# Mutating an antibody against a ferredoxin-type protein

The target is a 2Fe-2S ferredoxin-type domain-containing protein from Pseudomonadota.

Target sequence: MTRVLFVAPDGSEREAMAEDGHSLMETALRHGIDAISADCGGGCSCATCHVLVDPVWVDRLAPMNETESLMLEFVEDRQDNSRLSCQIELHPLLEGLRVILPSGGG

Starting antibody Fv, with VH and VL each numbered sequentially: VH: EVQLQQSGPELEKPGASVKISCMASGYTFTDYNMNWVKQSNGKSLEWIGNILPYGDYTRYNQKFKDKATLTVDKSSSTAYMQLKSLTSEDSAVYYCARPGDSPEEGGILAYWGQGTSVTVSS VL: DIVMTQSPATLSVTPGDRVSLSCRASQSIYEYLHWYQQKSHESPRLLIKYASESVIPSRFSGSGSGSDFTLSINSVEPEDVGVYYCQNSKTIVLTFGSGTKLEIK

The predicted pose of the binder on its target:
């Protein structure tokens, strides 16, 4: 089990416990974090699972592949630390991973 | 005690390749990224990239993507950087460096090797 | 890439002086700014993390946030001779300033 912290736009934090090998999106859904949509089902076909990874954690994640990179071009406020949560696989080195939920689905 | 021991100086001809090693001790090798930094003319510092041994995850500065290849040997706790197609512009001191101990120190270069001088003669 | 601009390039001082070294980022990096000292024939050494967090209690202090940062040396000693670098970690590509060389007159 790996602990993940979801940070809302207002700064509030919500802790979730992830099973290893599960995606960050699956973890969010299991813990009722409504800011993340399951519309893409892990297929990387939408940008609704967009999160901002705390910069100190970015280089512990598997690098994004070309598909994720292309899909992120549809995110209006894409930043260097933008990821699709469906593409982030959780593992023990990510204990305490902190991600910021973007404001509003739009 | 965290220690990073780099291989010795290299003198090479243009067009050759060189492989620099960085042997790590005093910590769990697979848990931390190994970063590589180029220092040109004793002053300019440029980040080349890093590798996380856990999953062999590599990230490269785009400037070095076609020049450097980062690898690890987990059994010997050693990181490697290979530089190919050497030119005089590759003459520099190269450092390996590890982040701080906590995950929140991932972008900080807390521990450094002693440096490896590479000289490319004409 | 985020460009880090350091000034002055060289600073010549007398022991006991209080000095300040400047580092400017081309865009906001919040507090993801770190300072290093490199003495002659040595590897860089981390002094300050996250703009103001000292690694070792010392005469060095850091301040600033966003895009403008300062490293202060309260009372310069001869052993402080070297080059000082700032480094951005807000982005995946880590970038360094060109350095400020500190010399004793």
């Amino acid at each position: 089990m790996t602990r993940v912290l979801f940070v809302a736009p207002d700064g509030s934090e919500r802790e979730a416990m992830a099973e290893d090998g599960h995606s960050l999106m699956e973890t969010a859904l299991r813990h009722g974090i409504d800011a993340i949509s399951a519309d893409c089902g892990g297929g990387c076909s939408c940008a609704t699972c967009h999160v901002l990874v705390d910069p100190v954690w970015v280089d512990r994640l598997a690098p994004m592949n070309e598909t994720e990179s292309l899909m992120l071009e549809f995110v209006e406020d894409r930043q260097d630390n933008s990821r699709l949560s469906c593409q982030i696989e959780l593992h023990p080195l990510l204990e305490g991973l902190r991600v910021i939920l973007p404001s509003g689905g739009g | 005690e965290v220690q990073l021991q780099q291989s010795g100086p290299e003198l090479e001809k243009p067009g050759a390749s060189v492989k620099i090693s960085c042997m790590a001790s005093g910590y769990t090798f697979t848990d931390y990224n190994m970063n590589w930094v180029k220092q040109s003319n004793g002053k300019s510092l440029e980040w080349i990239g890093n590798i996380l041994p856990y999953g062999d995850y590599t990230r490269y500065n785009q400037k070095f993507k076609d020049k450097a290849t980062l690898t690890v040997d987990k059994s010997s706790s050693t990181a490697y950087m290979q530089l190919k197609s050497l030119t005089s512009e590759d003459s520099a001191v190269y450092y390996c460096a590890r982040p701080g101990d906590s995950p929140e120190e991932g972008g900080i270069l807390a521990y450094w090797g002693q440096g490896t001088s590479v000289t490319v003669s004409s | 890439d985020i460009v880090m601009t350091q000034s002055p390039a060289t600073l010549s001082v007398t022991p006991g002086d209080r000095v300040s070294l400047s580092c400017r980022a081309s865009q906001s990096i919040y507090e993801y700014l770190h300072w290093y000292q490199q003495k002659s024939h040595e590897s860089p050494r981390l002094l300050i993390k996250y703009a103001s967090e000292s690694v070792i209690p010392s005469r060095f202090s850091g301040s600033g946030s966003g895009s403008d940062f300062t490293l202060s040396i309260n009372s310069v000693e001869p052993e402080d001779v070297g080059v000082y670098y700032c480094q951005n970690s807000k982005t995946i590509v880590l970038t360094f300033g060109s350095g400020t060389k500190l010399e004793i007159k």

All structures and binding effects described here come from computation, and none has been measured.

## 1. What does VH R59F do?

Prediction: This mutation is predicted to weaken binding relative to the starting design. In CDR-H2, the arginine hydrogen-bonds to the backbone of target V58, D59 and L61. Phenylalanine cannot donate such bonds, which probably outweighs removing a positive charge near target R83, although the variant cannot be placed reliably on the target.

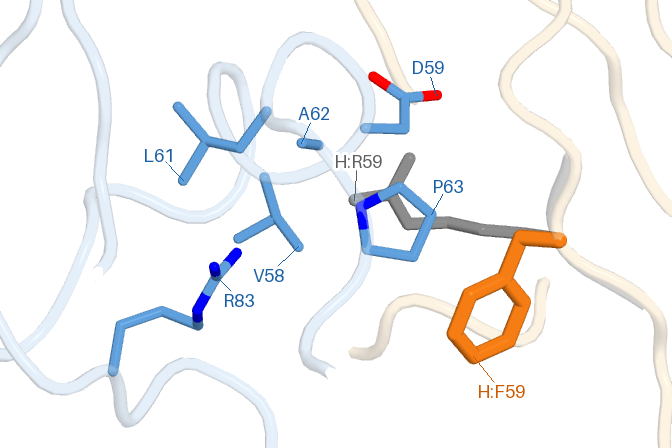
VH R59F overlaid on the earlier pose near target V58, D59, L61 and R83, with the old side chain gray, the new one orange and target residues blue. Throughout, dashed lines are the polar contacts of just the one model drawn; the text follows the consensus of the predictions, so the two can differ.

## 2. How does VH Y57W fare?

Prediction: Predicted affinity increases sharply, and this variant becomes the running best. The CDR-H2 tyrosine rests against target loop residues L61, A62 and P63. Tryptophan keeps these contacts and reaches target R60 and H91, suggesting that its larger ring covers the surface better. Hydrogen bonds also appear from VH N33 to target D59 and from VL Y32 to target D54.

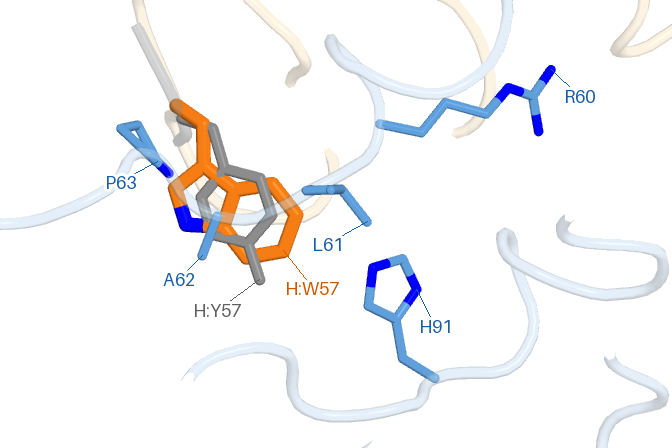
VH Y57W beside target R60, L61, A62, P63 and H91.

## 3. What follows from VH E104W?

Prediction: The variant ranks about level with the running best and is set aside. The CDR-H3 glutamate only grazes target V56, whereas tryptophan lies against target V56, W57 and R98. Meanwhile VH W57 loses contact with target R60, which may offset the added packing.

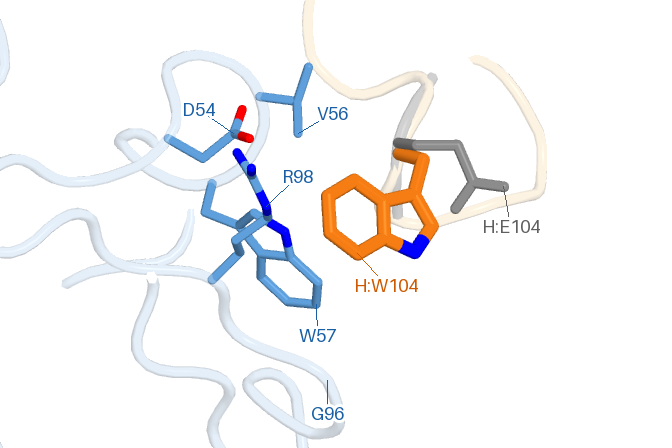
VH E104W near target V56, W57 and R98.

## 4. What happens with VH Y54N?

Prediction: It is predicted to impair binding severely. The CDR-H2 tyrosine sits against target loop residues H91 and L93, which a small, polar asparagine would probably cover poorly. The variant's modelled position is too uncertain to confirm this.

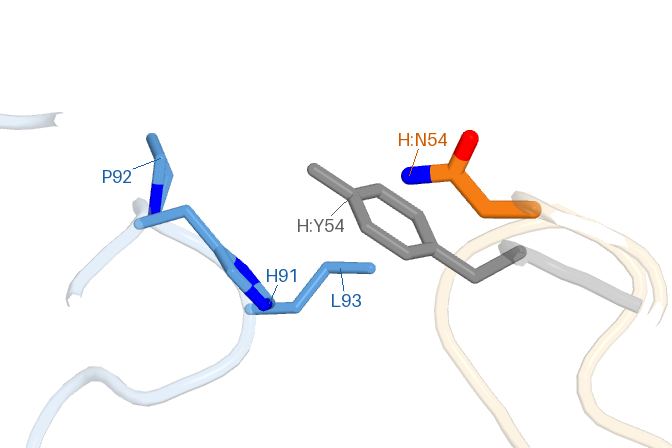
VH Y54N with target H91, P92 and L93.

## 5. How does VL L94K affect binding?

Prediction: The mutation is predicted to strengthen binding and joins VH Y57W in the running best. This CDR-L3 leucine has no lasting contact with the target, while lysine forms a salt bridge with target D59. VH R59 also pairs with that aspartate, and VL Y50 meets target V56, although VH N33 gives up a hydrogen bond to target D59. Better charge pairing is the likely benefit.

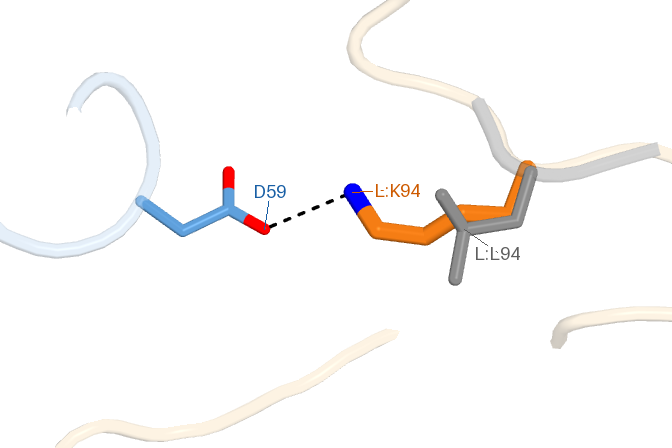
VL L94K and target D59.

## 6. What is the effect of VH D31F?

Prediction: Predicted affinity decreases, so the aspartate stays. Either residue at this CDR-H1 position touches target L93, and the hydrophobic ring finds no new partner. The contacts do not explain the decline.

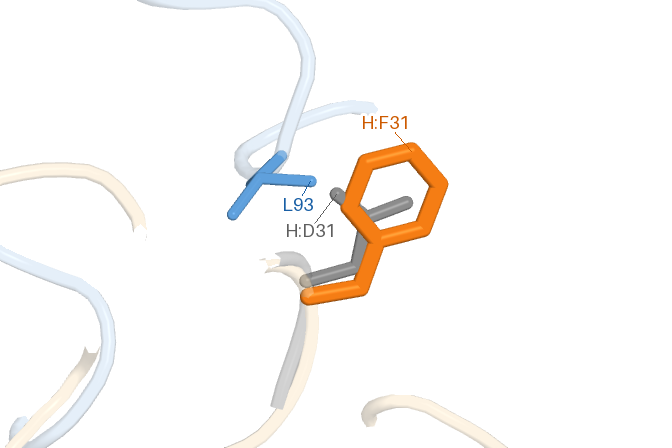
VH D31F next to target L93.

## 7. What does VH Y54N do with VL K94 present?

Prediction: It again ranks far worse than the running best. Where tyrosine covers target H91 and L93, asparagine only brushes L93. VH W57 also loses target H91, and VH N33 and R59 lose their hydrogen bonds to the backbone of target D59. The ring therefore seems to support neighbouring contacts as well as making its own.

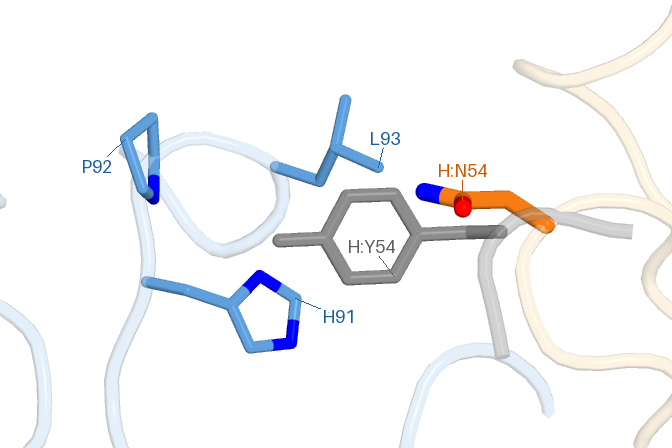
VH Y54N shown against target H91, P92 and L93.

## 8. How does VH P103K compare?

Prediction: Predicted affinity is essentially unchanged, and the proline is kept. Both residues pack from CDR-H3 against target W57 and R60. Lysine adds a hydrogen bond to the backbone of target E95 but brings its positive charge near target R60, so the effects may cancel.

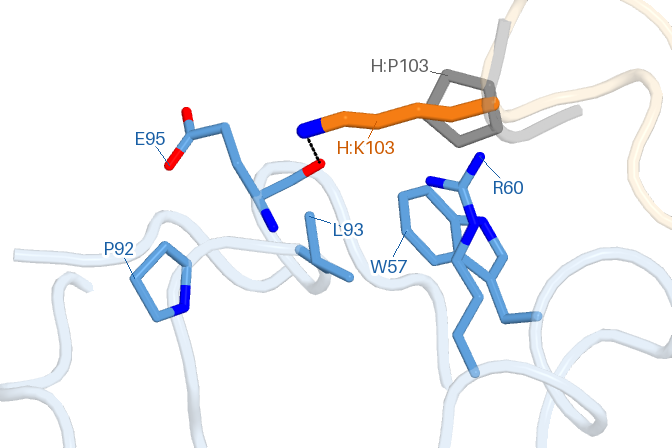
VH P103K among target W57, R60 and E95.

## 9. What happens with VH L52Q?

Prediction: This mutation is predicted to weaken binding greatly. The CDR-H2 leucine leans on R60 in the target's helix, whereas glutamine contacts target L93 instead. VH N33 loses its bond to the backbone of target D59, and VH R59 comes near the like-charged target R83. Leucine may help seat the antibody against the helix.

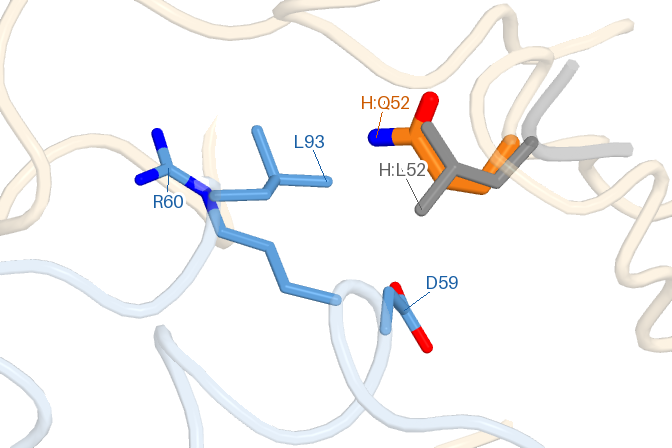
VH L52Q near target D59, R60 and L93.

## 10. What about VH L52V?

Prediction: Predicted affinity decreases steeply. The shorter valine gives up leucine's contact with target R60 and scarcely reaches target D59. That aspartate loses its backbone bond with VH N33 and its salt bridge with VH R59. Hydrophobic character alone appears insufficient here.

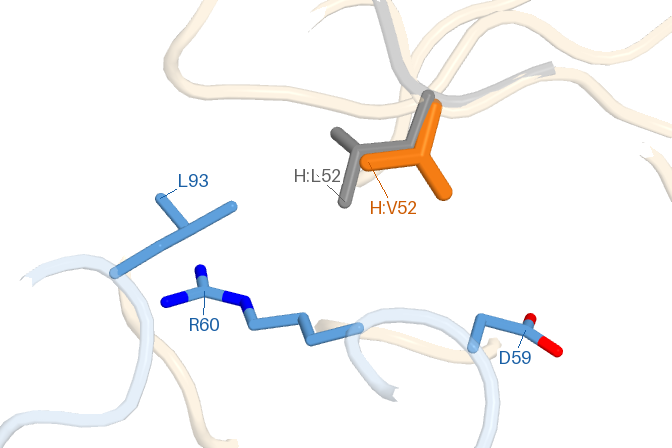
VH L52V beside target D59, R60 and L93.

## 11. How does VH L52I fare?

Prediction: The variant ranks far worse, and leucine remains. No dependable pose emerges, so the fate of the contact with target R60 is unknown. Isoleucine matches leucine in size but branches closer to the backbone. Together with glutamine and valine, it suggests that this site needs leucine's particular nonpolar shape.

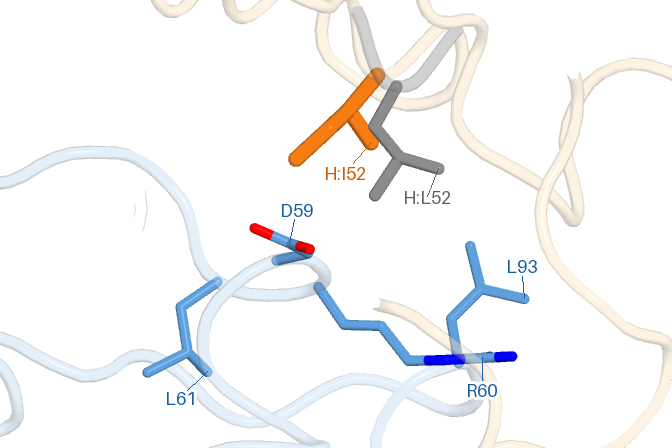
VH L52I with target D59, R60, L61 and L93.

## 12. What does VH N33P do?

Prediction: It is predicted to improve binding and is carried forward with VH Y57W/VL L94K. The CDR-H1 asparagine hydrogen-bonds to the backbone of target D59, while proline packs against that residue. VH R59 gains contact with target P63, but loses its salt bridge to target D59 and approaches target R83. These mixed changes do not clearly explain the gain, though proline may fit snugly or stiffen the loop.

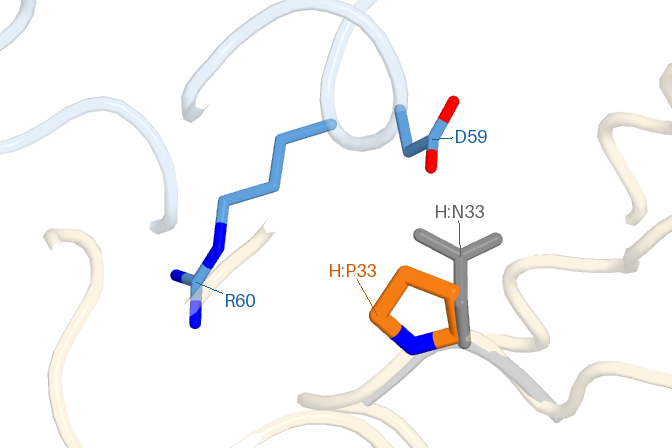
VH N33P next to target D59 and R60.

## 13. What follows from VH T58I?

Prediction: The ranking hardly moves, and the mutation is not kept. Threonine and isoleucine both merely skim target P63 from CDR-H2. VH W57 picks up contact with target R60, with no evident benefit.

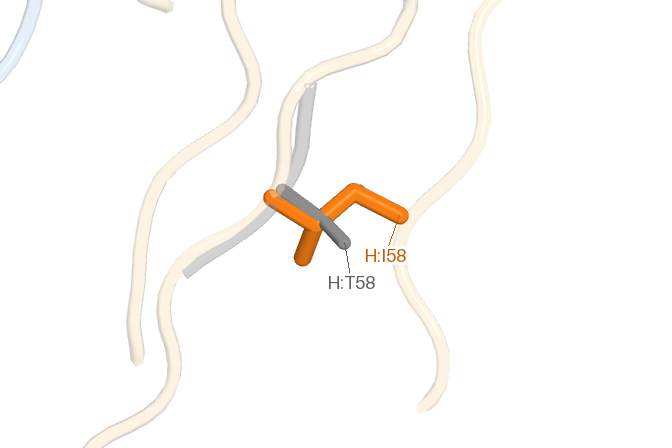
VH T58I, with no target residue close enough to draw.

## 14. How does VL I92P compare?

Prediction: Predicted affinity holds about steady, so isoleucine stays. Proline preserves the packing of this CDR-L3 position against target V58 and D80 but lacks its backbone hydrogen bond to D80. That bond may contribute little, or proline's rigidity may compensate.

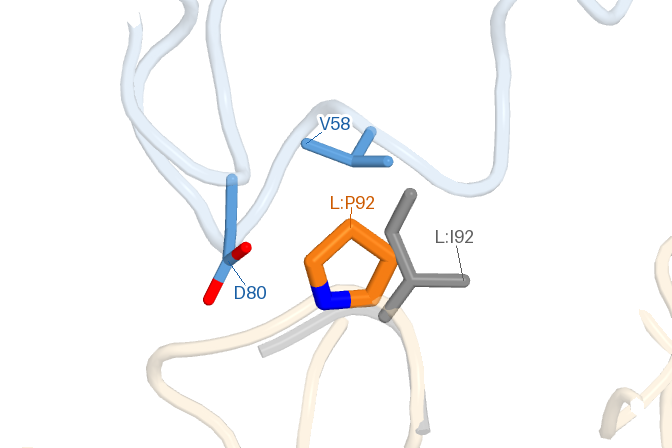
VL I92P with target V58 and D80.

## 15. What is the effect of VH S102N?

Prediction: This variant ranks much like the running best and does not replace it. Neither small polar residue makes a consistent contact from this CDR-H3 position, which probably explains the indifference. A new contact between VL Y32 and target V56 makes no apparent difference.

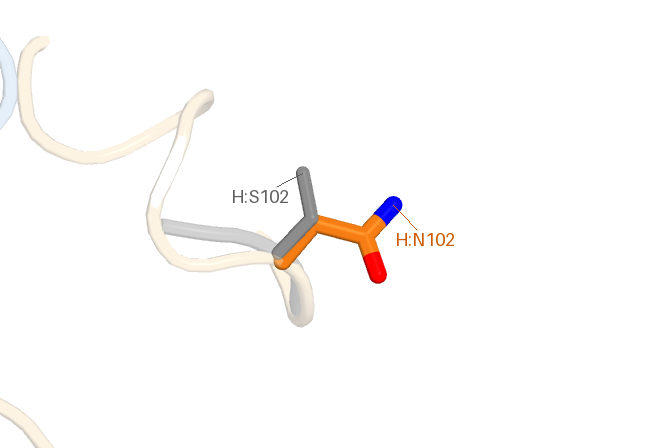
VH S102N, with no target residue within drawing range.

## 16. What happens with VL Y32V?

Prediction: The mutation is predicted to impair binding and is dropped. The CDR-L1 tyrosine hydrogen-bonds to target D54 and rests on target P55. Valine holds neither, presumably because it lacks both the reach and the hydroxyl. Among other shifts, VL Y50 loses target V56 and VH P103 loses target R60, although VH W57 gains contact with R60.

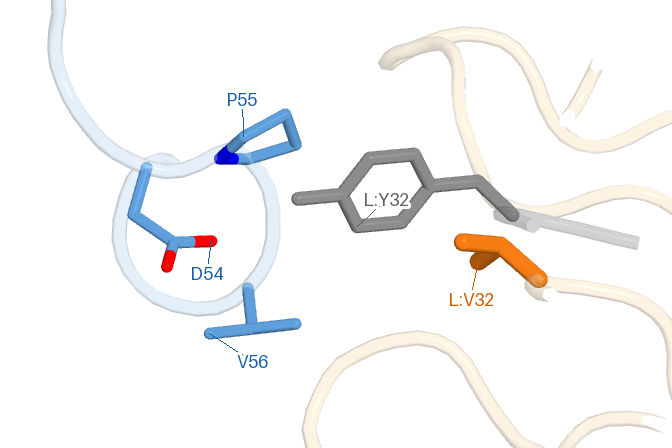
VL Y32V near target D54, P55 and V56.

## The resulting design

The overall best is VH Y57W/VL L94K/VH N33P. It ranks far better than the starting design, and its interface is predicted with confidence.

Final sequence: VH: EVQLQQSGPELEKPGASVKISCMASGYTFTDYPMNWVKQSNGKSLEWIGNILPYGDWTRYNQKFKDKATLTVDKSSSTAYMQLKSLTSEDSAVYYCARPGDSPEEGGILAYWGQGTSVTVSS VL: DIVMTQSPATLSVTPGDRVSLSCRASQSIYEYLHWYQQKSHESPRLLIKYASESVIPSRFSGSGSGSDFTLSINSVEPEDVGVYYCQNSKTIVKTFGSGTKLEIK

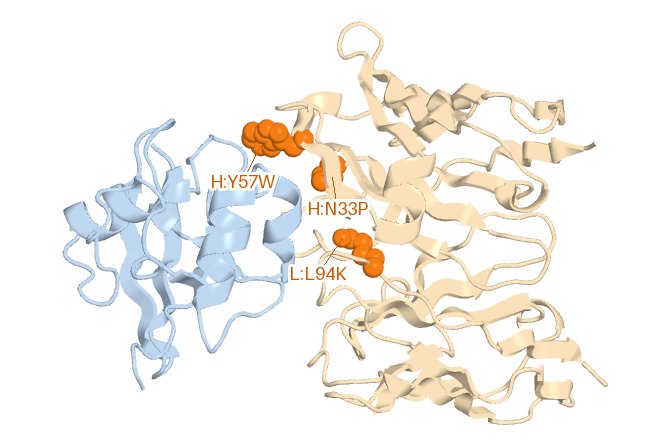
The whole final complex, with the target pale blue, the antibody pale orange and side chains that differ from the start as orange spheres.

## What this target wants from a binder

The predictions favor a binder that surrounds the target's short P55–R60 helix and covers the nearby loops. Around target D59, they favor a positive lysine at VL 94 and proline at VH 33, alongside a hydrogen bond from VH N50. Arginine at VH 59 supplies hydrogen bonds to the neighbouring target backbone, and leucine at VH 52 fits against target R60.

Aromatic side chains are favored on the loops: tryptophan at VH 57 over target L61–P63 and H91, tyrosine at VH 54 against target H91 and L93, and tyrosine at VL 32, where target D54 and P55 lead into the helix.

The predictions argue against replacing those tyrosines with small residues, exchanging VH L52 even for a close relative, or placing phenylalanine at VH 31 or 59. The mutations tried at VH 58, 102, 103 and 104 and at VL 92 leave predicted affinity about the same, even when they add contacts.